# Changing a helical minibinder against a STAS/SEC14 domain protein

A lone phenylalanine supplies the only aromatic ring in this binding site, a mostly helical patch of small and greasy residues bordered by charges. The target is a STAS/SEC14 domain-containing protein from Rhodospirillaceae, and the binder is a 74-residue minibinder. All structures and binding outcomes here are computed predictions, not measurements.

Target sequence: MDVITERCGEITLTVSDRVLSDGRPVLLFTVSGEVTSAAFAHCLERVAGHGVLSPRCRAILDIAASTRRTDVDGLFHQADVLARARVKHLSVCYLSDTEATAALVPLVAEVFQRAGVRTDIHICQTLDDALAWMETLP

Starting binder: MEEEERRERVEKLVEYIEELRENAGEYIPPETVERVVERLIRMIEGESDLDDIEEVIEVFEEIADRFKREAEED

Computed backbone of the complex, before any changes:
């Protein structure tokens, strides 16, 4: 796919793809700037407009760890974007090593699942590890 | 921070986590509540910054409140 670049507020979101060993696509989201849940949700909305979010979506989020508080309204906004884009099953890996992120993962999954998006979430530190995890999923 | 002050903060956080466990189960599936609580306890045992633990608790409360409001509006 052609690389997609979207800017919303102080962040730039770039979306590209990788391919698993069996040909299944994985979207790589790379974020630069001061990342907030709200800004990411706005960028995600624009990405959805490109039609690249499929019913079975696999995503790796390369988002720098942040000491900023998680914005809950932004999280619910992300769930709405996914649901409106008709994503039914999302597998997402965050490239992060923060303990606070790990503690919040079950809640993030719950928010997305309540919006109708079956969600698997994983955290790892490298792109190679994220791709290896994706290989283990249906 | 004095060891006594940290111990007192931890005791208050543990009480608060137990209240969340009991109250959030009406709006968040019990399995999810237990996974978050288990992670919070691990953060305490691992001597994580108490401000980070408080942040996780606040997000937990905000999500539970949002689910509660949505249930009451239906």
């Amino acid at each position: 796919m052609d690389v997609i670049t979207e800017r919303c507020g102080e962040i730039t979101l770039t979306v590209s793809d990788r391919v698993l060993s069996d040909g299944r696509p994985v979207l790589l989201f790379t974020v630069s700037g001061e990342v907030t849940s709200a800004a990411f949700a706005h960028c995600l909305e624009r990405v959805a407009g490109h039609g690249v979010l499929s019913p079975r979506c696999r995503a790796i989020l390369d988002i720098a760890a942040s000491t900023r508080r998680t914005d809950v309204d932004g999280l619910f906004h992300q769930a709405d974007v996914l649901a409106r884009a008709r994503v039914k099953h999302l597998s997402v890996c965050y490239l992060s090593d923060t303990e606070a992120t790990a503690a919040l993962v079950p809640l993030v999954a719950e928010v997305f699942q309540r919006a109708g998006v079956r969600t698997d979430i994983h955290i790892c530190q490298t792109l190679d590890d994220a791709l290896a995890w994706m290989e283990t999923l249906p | 921070m004095e060891e006594e002050e940290r111990r007192e903060r931890v005791e208050k956080l543990v009480e608060y986590i137990e209240e969340l466990r009991e109250n959030a189960g009406e709006y968040i599936p019990p399995e999810t509540v237990e996974r978050v609580v288990e992670r919070l306890i691990r953060m305490i045992e691992g001597e994580s910054d108490l401000d980070d633990i408080e942040e996780v608790i606040e997000v937990f409360e905000e999500i539970a409140d949002r689910f509660k409001r949505e249930a009451e509006e239906d």

Each mutant is built on the best design so far and compared with it. Changes are always in the binder, and the residues they touch are the target's.

1. T32N/V36L/E58Y/F60N. The binder's Thr32 hydrogen-bonds to the target's Glu110, Val36 rests on Pro106 and Leu107, Glu58 pairs with Arg69, and Phe60 meets Leu107. The predicted effect is strongly negative. Asn32 keeps the hydrogen bond, but Leu36 loses steady contact and Tyr58 only grazes Arg69. Polar Asn60 is probably a poor partner for Leu107.

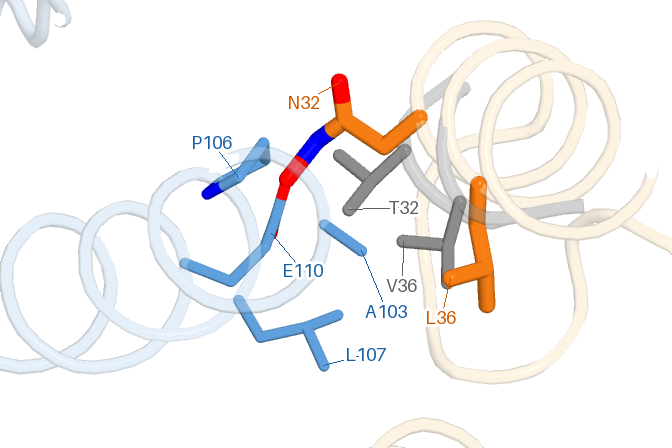
T32N and V36L near the target's Pro106, Leu107 and Glu110, with old side chains gray, new ones orange and target residues blue. Only one of the repeated predictions is pictured each time, with dashes for its possible hydrogen bonds; the text follows the consensus of the predictions, so the two can differ.

2. R39Y/M43N/I63E/A71V. Arg39 touches Ala103, Met43 covers Glu99 and Ala100, Ile63 sits among Val72, Leu107 and Val111, and Ala71 has no steady partner. The mutant scores far below the start. Asn43 hardly reaches the target, and Glu63 puts a charge against Val72 and Leu107, where shedding water is likely costly.

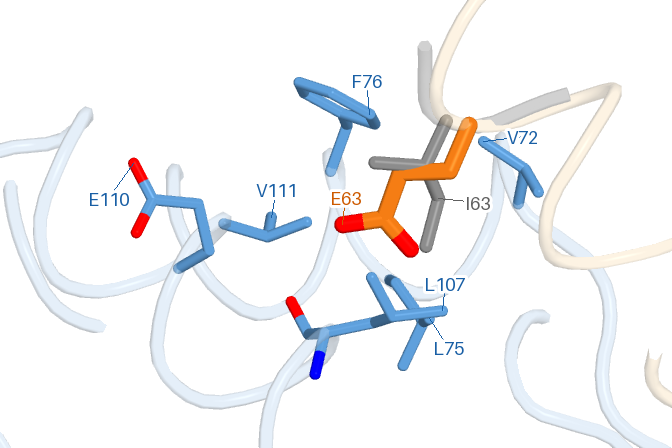
I63E among the target's Val72, Leu107 and Val111.

3. E55W/E58R/E62D. Glu55 hydrogen-bonds to the target's Thr70 backbone, Glu58 forms a salt bridge with Arg69, and Glu62 touches Val72. Predicted binding is essentially unchanged. Trp55 spreads across Arg69, Thr70, Ala100 and Leu104, perhaps offsetting the lost polar bonds.

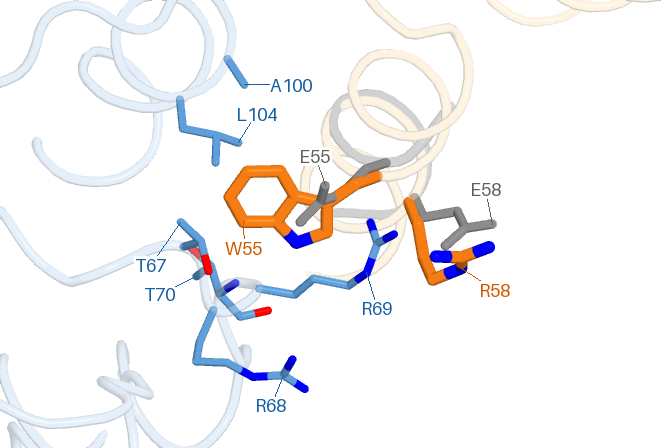
E55W and E58R near the target's Arg69, Thr70 and Leu104.

4. V36I/S48Y/E62I. Val36 lies against Pro106 and Leu107, Ser48 hydrogen-bonds to Glu99, and Glu62 borders Val72. Together the changes are predicted to diminish binding. All three keep their partners, but Tyr48 makes no hydrogen bond. That loss or crowding by Ile36 could be responsible.

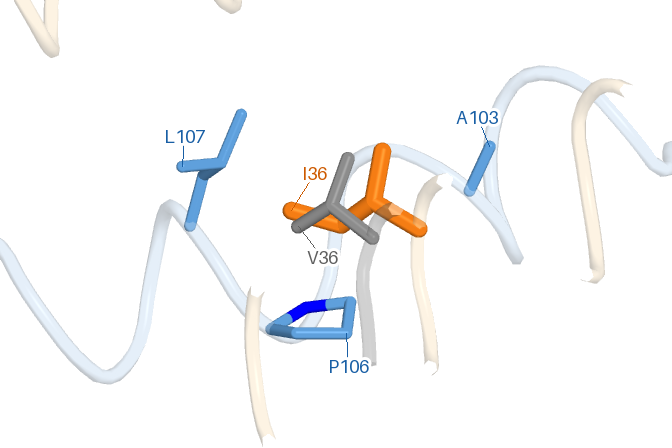
V36I beside the target's Pro106 and Leu107.

5. R35L/V36A/M43T/I63K. Arg35 and Val36 flank Pro106, Met43 reaches Glu99 and Ala100, and Ile63 contacts Val72, Leu107 and Val111. The predicted effect is severely negative, and the binder cannot be placed reliably. Shrinking two greasy side chains while bringing a charge to a hydrophobic patch is a plausible cause.

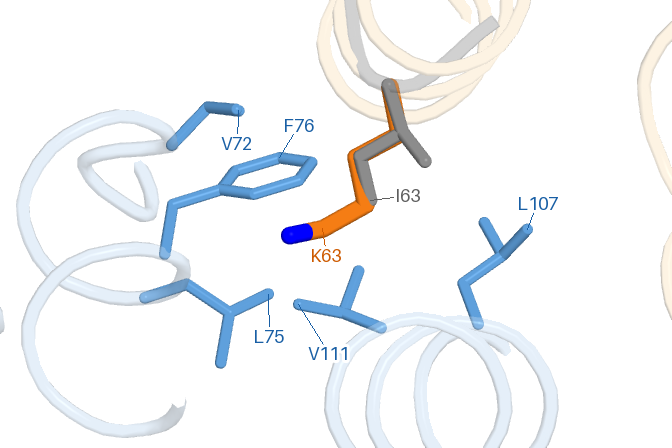
I63K laid onto the earlier design's pose, near the target's Val72, Leu107 and Val111.

6. I28L/R39G/I63T. Ile28 grazes Leu107 and Glu110, Arg39 leans on Ala103, and Ile63 touches Val72, Leu107 and Val111. This mutant scores above the start and becomes the best design so far, carrying all three changes forward. Leu28 and Gly39 only skim the target, and Thr63 retains just Leu107, so the contacts do not explain the gain.

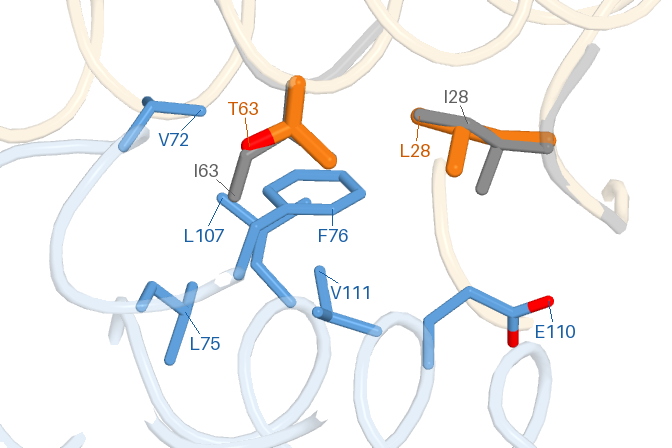
I63T and I28L with the target's Val72, Leu107, Glu110 and Val111.

7. V36L/S48A/E62D/F67M. Val36 meets Pro106 and Leu107, Ser48 now only brushes Glu99, Glu62 touches Val72, and Phe67 spans Phe76, Glu110, Val111 and Arg114. The predicted effect is negative. Met67 holds only Arg114, suggesting that a flexible chain is a weak substitute for the ring.

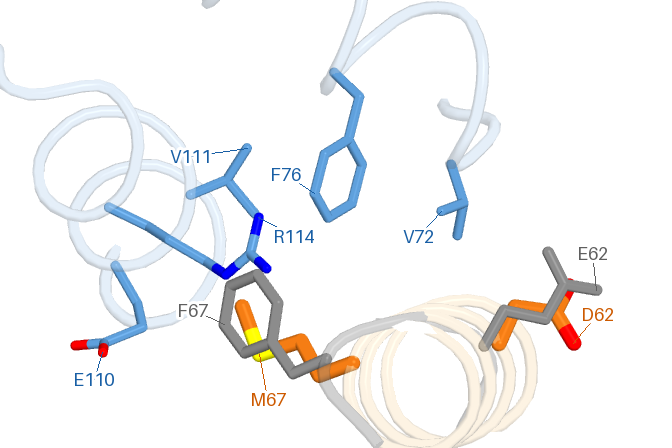
F67M and E62D near the target's Val72, Phe76 and Arg114.

8. T32Y/R66M/E70V. Thr32 touches Pro106 and hydrogen-bonds to Glu110, Arg66 pairs with Asp73 beside Phe76, and the binder's Glu70 grazes Phe76 and Arg114. The set is predicted to diminish binding sharply. Tyr32 trades Pro106 and its Glu110 hydrogen bond for a bond to Gln113, Met66 loses the salt bridge, and Val70 has no steady contact. The losses may add up.

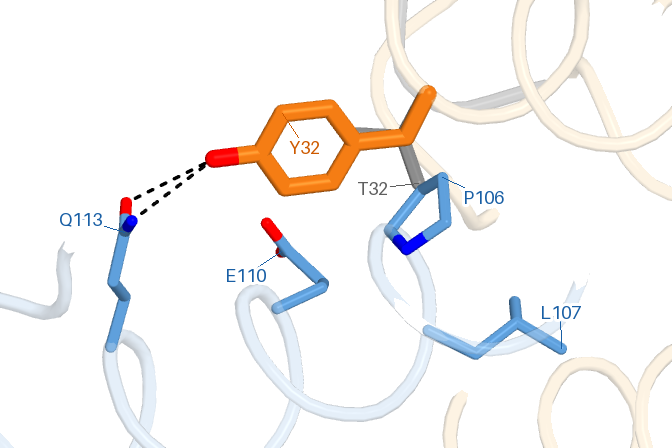
T32Y near the target's Pro106, Glu110 and Gln113.

9. S48D/F60L/R66A. Ser48 brushes Glu99, Phe60 rests on Leu107, and Arg66 contacts Asp73 and Phe76. The mutant scores level with the best design so far. Leu60 keeps Leu107 and Ala66 still touches Phe76. The Asp73 salt bridge seems dispensable, though a new one between the binder's Arg42 and the target's Glu99 may compensate.

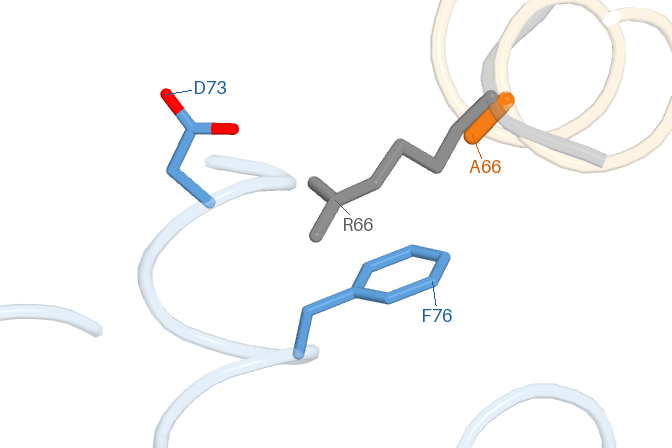
R66A beside the target's Asp73 and Phe76.

10. P29R/M43Q/R66K. Pro29 sits against Glu110, Met43 covers Glu99 and Ala100, and Arg66 bridges to Asp73. The predicted effect is negative. Arg29 gains bonds to Glu110 and Gln113 and Lys66 keeps the bridge, but Gln43 lets go of Ala100 and the binder's Val36 loses Leu107. The added polar bonds may not repay the lost hydrophobic contact.

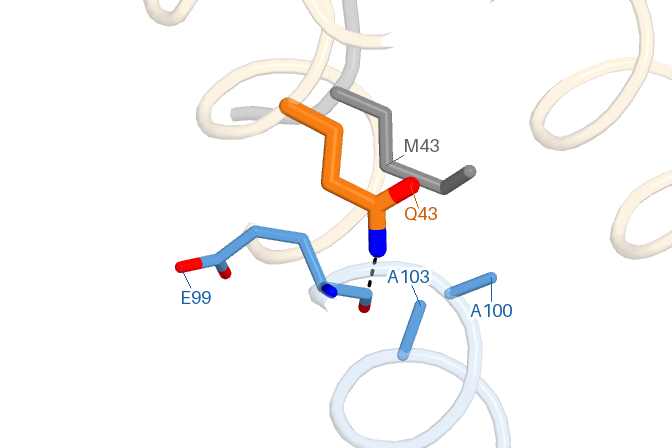
M43Q near the target's Glu99, Ala100 and Ala103.

11. T32K/E55D/E62S. Thr32 contacts Pro106 and Glu110, Glu55 bonds to the target's Thr70 backbone, and Glu62 touches Val72. Predicted binding holds steady. Lys32 keeps Pro106, forms a salt bridge with Glu110 and bonds to Gln113, while the shorter Asp55 falls out of contact. Gain and loss may cancel.

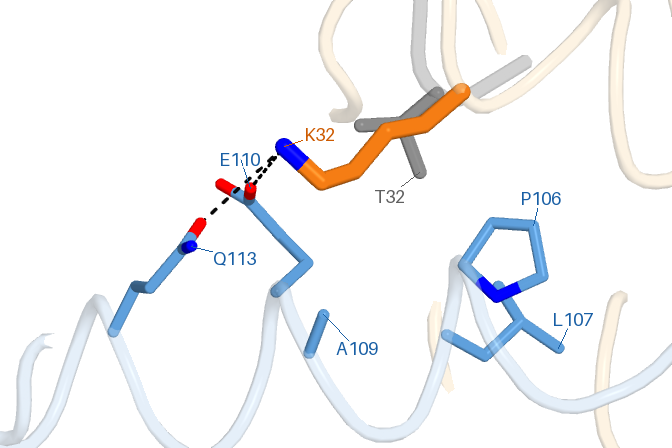
T32K near the target's Pro106, Glu110 and Gln113.

12. Y27D/V36L/F60M. Tyr27 grazes Arg114, Val36 meets Pro106 and Leu107, and Phe60 also meets Leu107. This combination scores below the best design so far. Asp27 makes a backbone hydrogen bond to Arg114 and Leu36 keeps both partners, but Met60 only skims Leu107. Every mutant carrying Leu36 has fallen behind, hinting at limited room there.

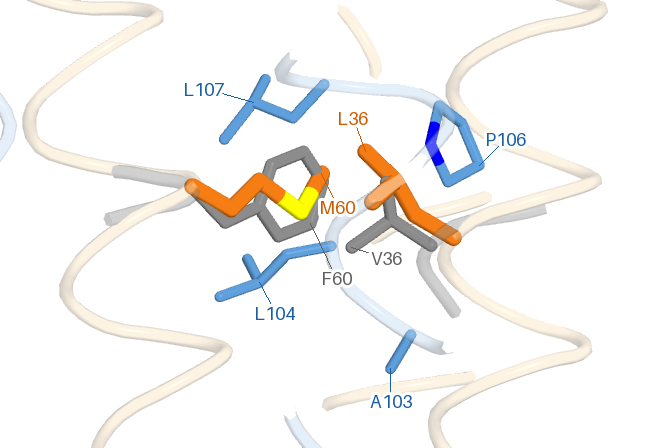
V36L and F60M around the target's Pro106 and Leu107.

13. E15K/E45D/T63I/E70M. Glu15 and Glu45 have no steady partners, Thr63 touches Leu107, and the binder's Glu70 brushes Phe76 and Arg114. The predicted effect is neutral. Ile63 regains Val72 and Val111, and Met70 settles against Phe76 and Arg114. Position 63 appears to accept either threonine or isoleucine, so threonine may not explain the gain in mutant 6.

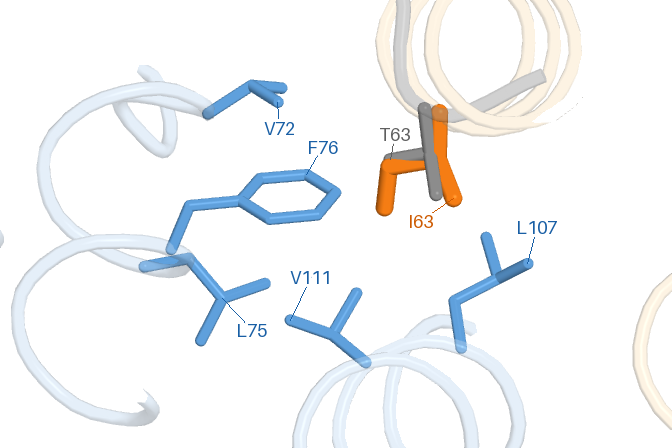
T63I among the target's Val72, Leu107 and Val111.

14. L40Y/F67M/E70L. Leu40 grazes Ala103, Phe67 spans Phe76, Glu110, Val111 and Arg114, and the binder's Glu70 lightly touches Phe76 and Arg114. The mutant scores far below the best design so far. Met67 keeps all four partners and Leu70 meets Arg114, so their contacts explain little. The binder's Glu62 now lies near the target's Asp73, a possible repulsion.

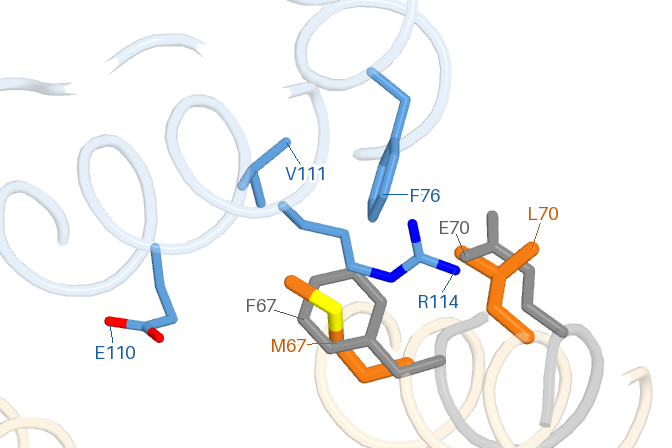
F67M and E70L near the target's Phe76, Val111 and Arg114.

15. E55M/V56L/R66I/F67Q. Glu55 bonds to the target's Thr70, Val56 nestles against Ala100, Ala103 and Leu104, Arg66 pairs with Asp73, and Phe67 covers the patch by Phe76. These changes are predicted to diminish binding. Met55 reaches Arg68 and Thr70, but Leu56 loses Ala103, Ile66 loses the bridge, and Gln67 merely brushes Arg114. The missing ring is again a suspect.

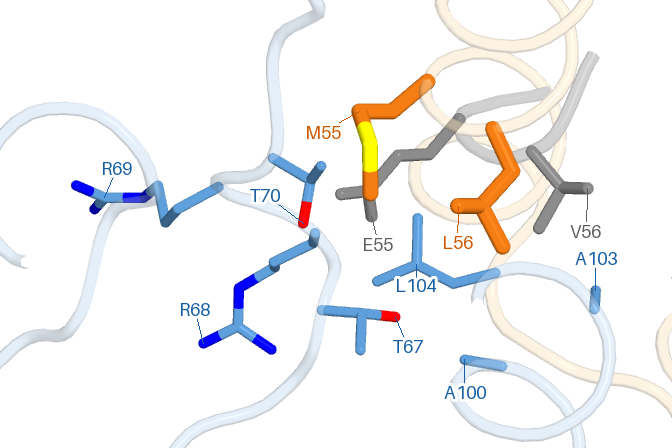
V56L and E55M near the target's Arg68, Thr70, Ala100 and Leu104.

16. G46D/S48N/E55M/F67Y. Gly46 has no steady partner, Ser48 grazes Glu99, Glu55 bonds to the target's Thr70, and Phe67 contacts Phe76, Glu110, Val111 and Arg114. The set is predicted to boost binding, and all four changes enter the best design so far. Asn48 hydrogen-bonds to Glu99, Met55 lies along Arg69 and Thr70, and Tyr67 keeps a ring against Phe76 and Arg114. These may outweigh Asp46 sitting near the like-charged Glu99, though no change can be credited alone.

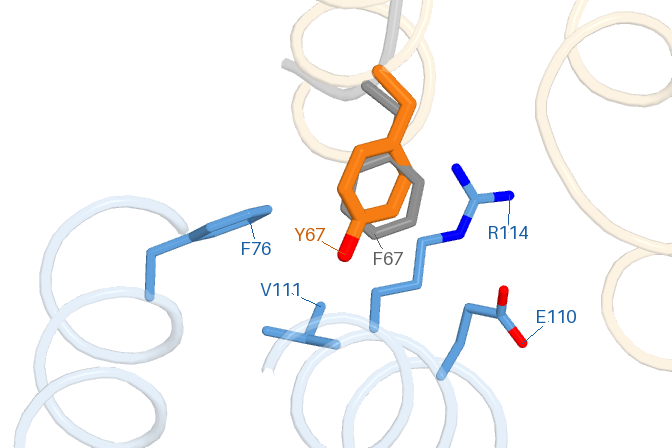
F67Y near the target's Phe76 and Arg114.

17. V36T/R42K/L50V. Val36 touches Pro106 and Leu107, Arg42 lies against Glu99, and Leu50 has no steady partner. Predicted binding stays about the same. Lys42 forms a salt bridge with Glu99, while Thr36 holds only Leu107. Threonine's valine-like shape may be why it is tolerated.

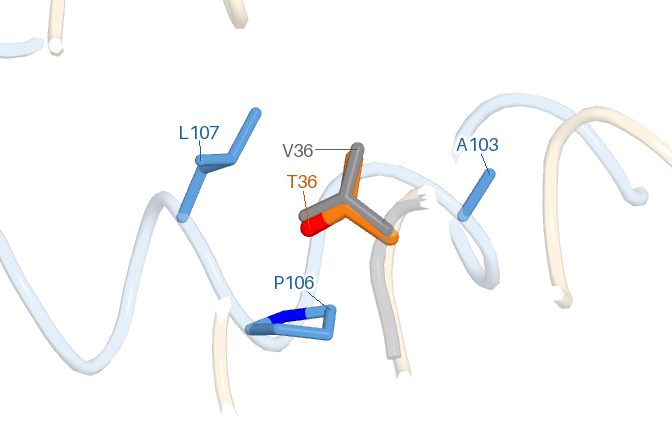
V36T beside the target's Pro106 and Leu107.

18. Y16R/P29L/R42K. Tyr16 makes no steady contact, Pro29 rests on Glu110, and Arg42 on Glu99. The predicted effect is neutral. Leu29 adds a backbone hydrogen bond to Glu110, which proline cannot donate, and Lys42 bridges to Glu99. However, the binder's Val36 loses Leu107 and its Val56 loses Ala103, possibly evening things out.

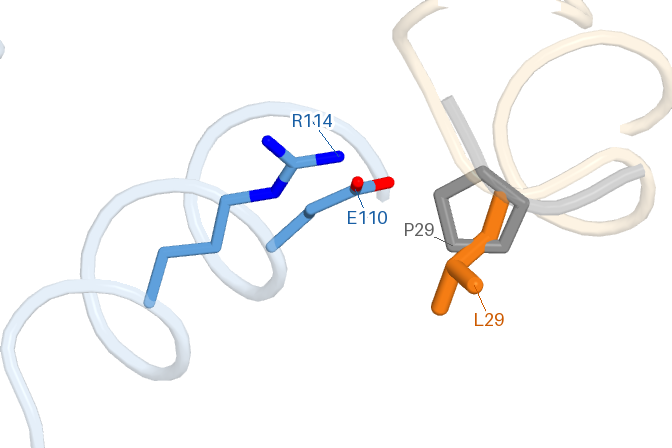
P29L near the target's Glu110 and Arg114.

19. E19V/R42K/E47G. Of the old residues, only Arg42 steadily touches the target, at Glu99. The mutant scores on a par with the best design so far. Val19 and Gly47 make no steady contact, and Lys42 again pairs with Glu99. That salt bridge seems to add little, perhaps because water competes for it.

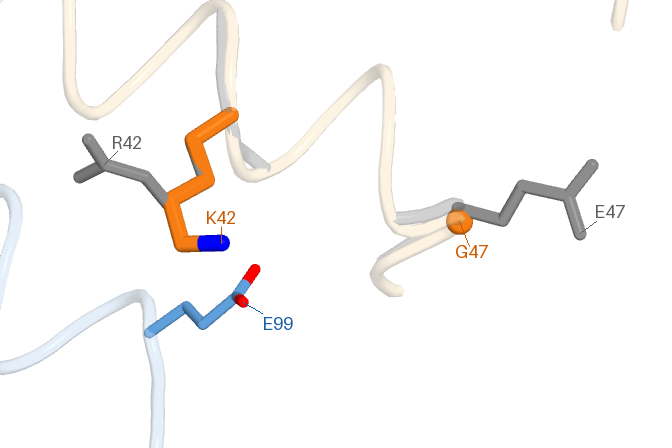
R42K and E47G with the target's Glu99.

The overall best is mutant 16, which differs from the start by I28L/R39G/G46D/S48N/E55M/I63T/F67Y and scores above it, with a confidently predicted interface.

Final binder: MEEEERRERVEKLVEYIEELRENAGEYLPPETVERVVEGLIRMIEDENDLDDIEMVIEVFEETADRYKREAEED

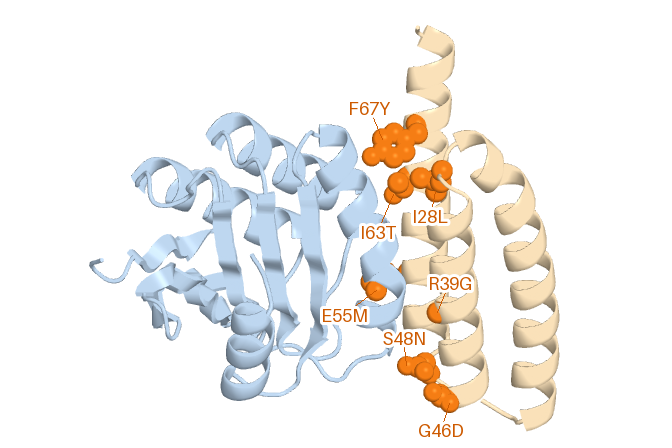
The final complex, with the target pale blue, the binder pale orange and side chains that differ from the start as orange spheres.

What does this target want? The predictions favor compact, uncharged side chains over its hydrophobic center: the binder's Val36 on Pro106 and Leu107, Val56 on Ala100, Ala103 and Leu104, Val59 on Val72, Leu104 and Leu107, and threonine or isoleucine at 63. They also favor phenylalanine or leucine at 60, Met43 over Ala100, and an aromatic ring at 67 against Phe76 and Arg114.

The rim is more forgiving. The best design offers Asn48 to the target's Glu99, Met55 to Arg69 and Thr70, and Arg66 to Asp73, but added salt bridges bring no clear predicted gain. The predictions disfavor a charge at binder position 63, leucine or isoleucine at 36, a polar residue at 43 and loss of the ring at 67. Since every mutant combines several changes, these preferences are inferences from recurring patterns.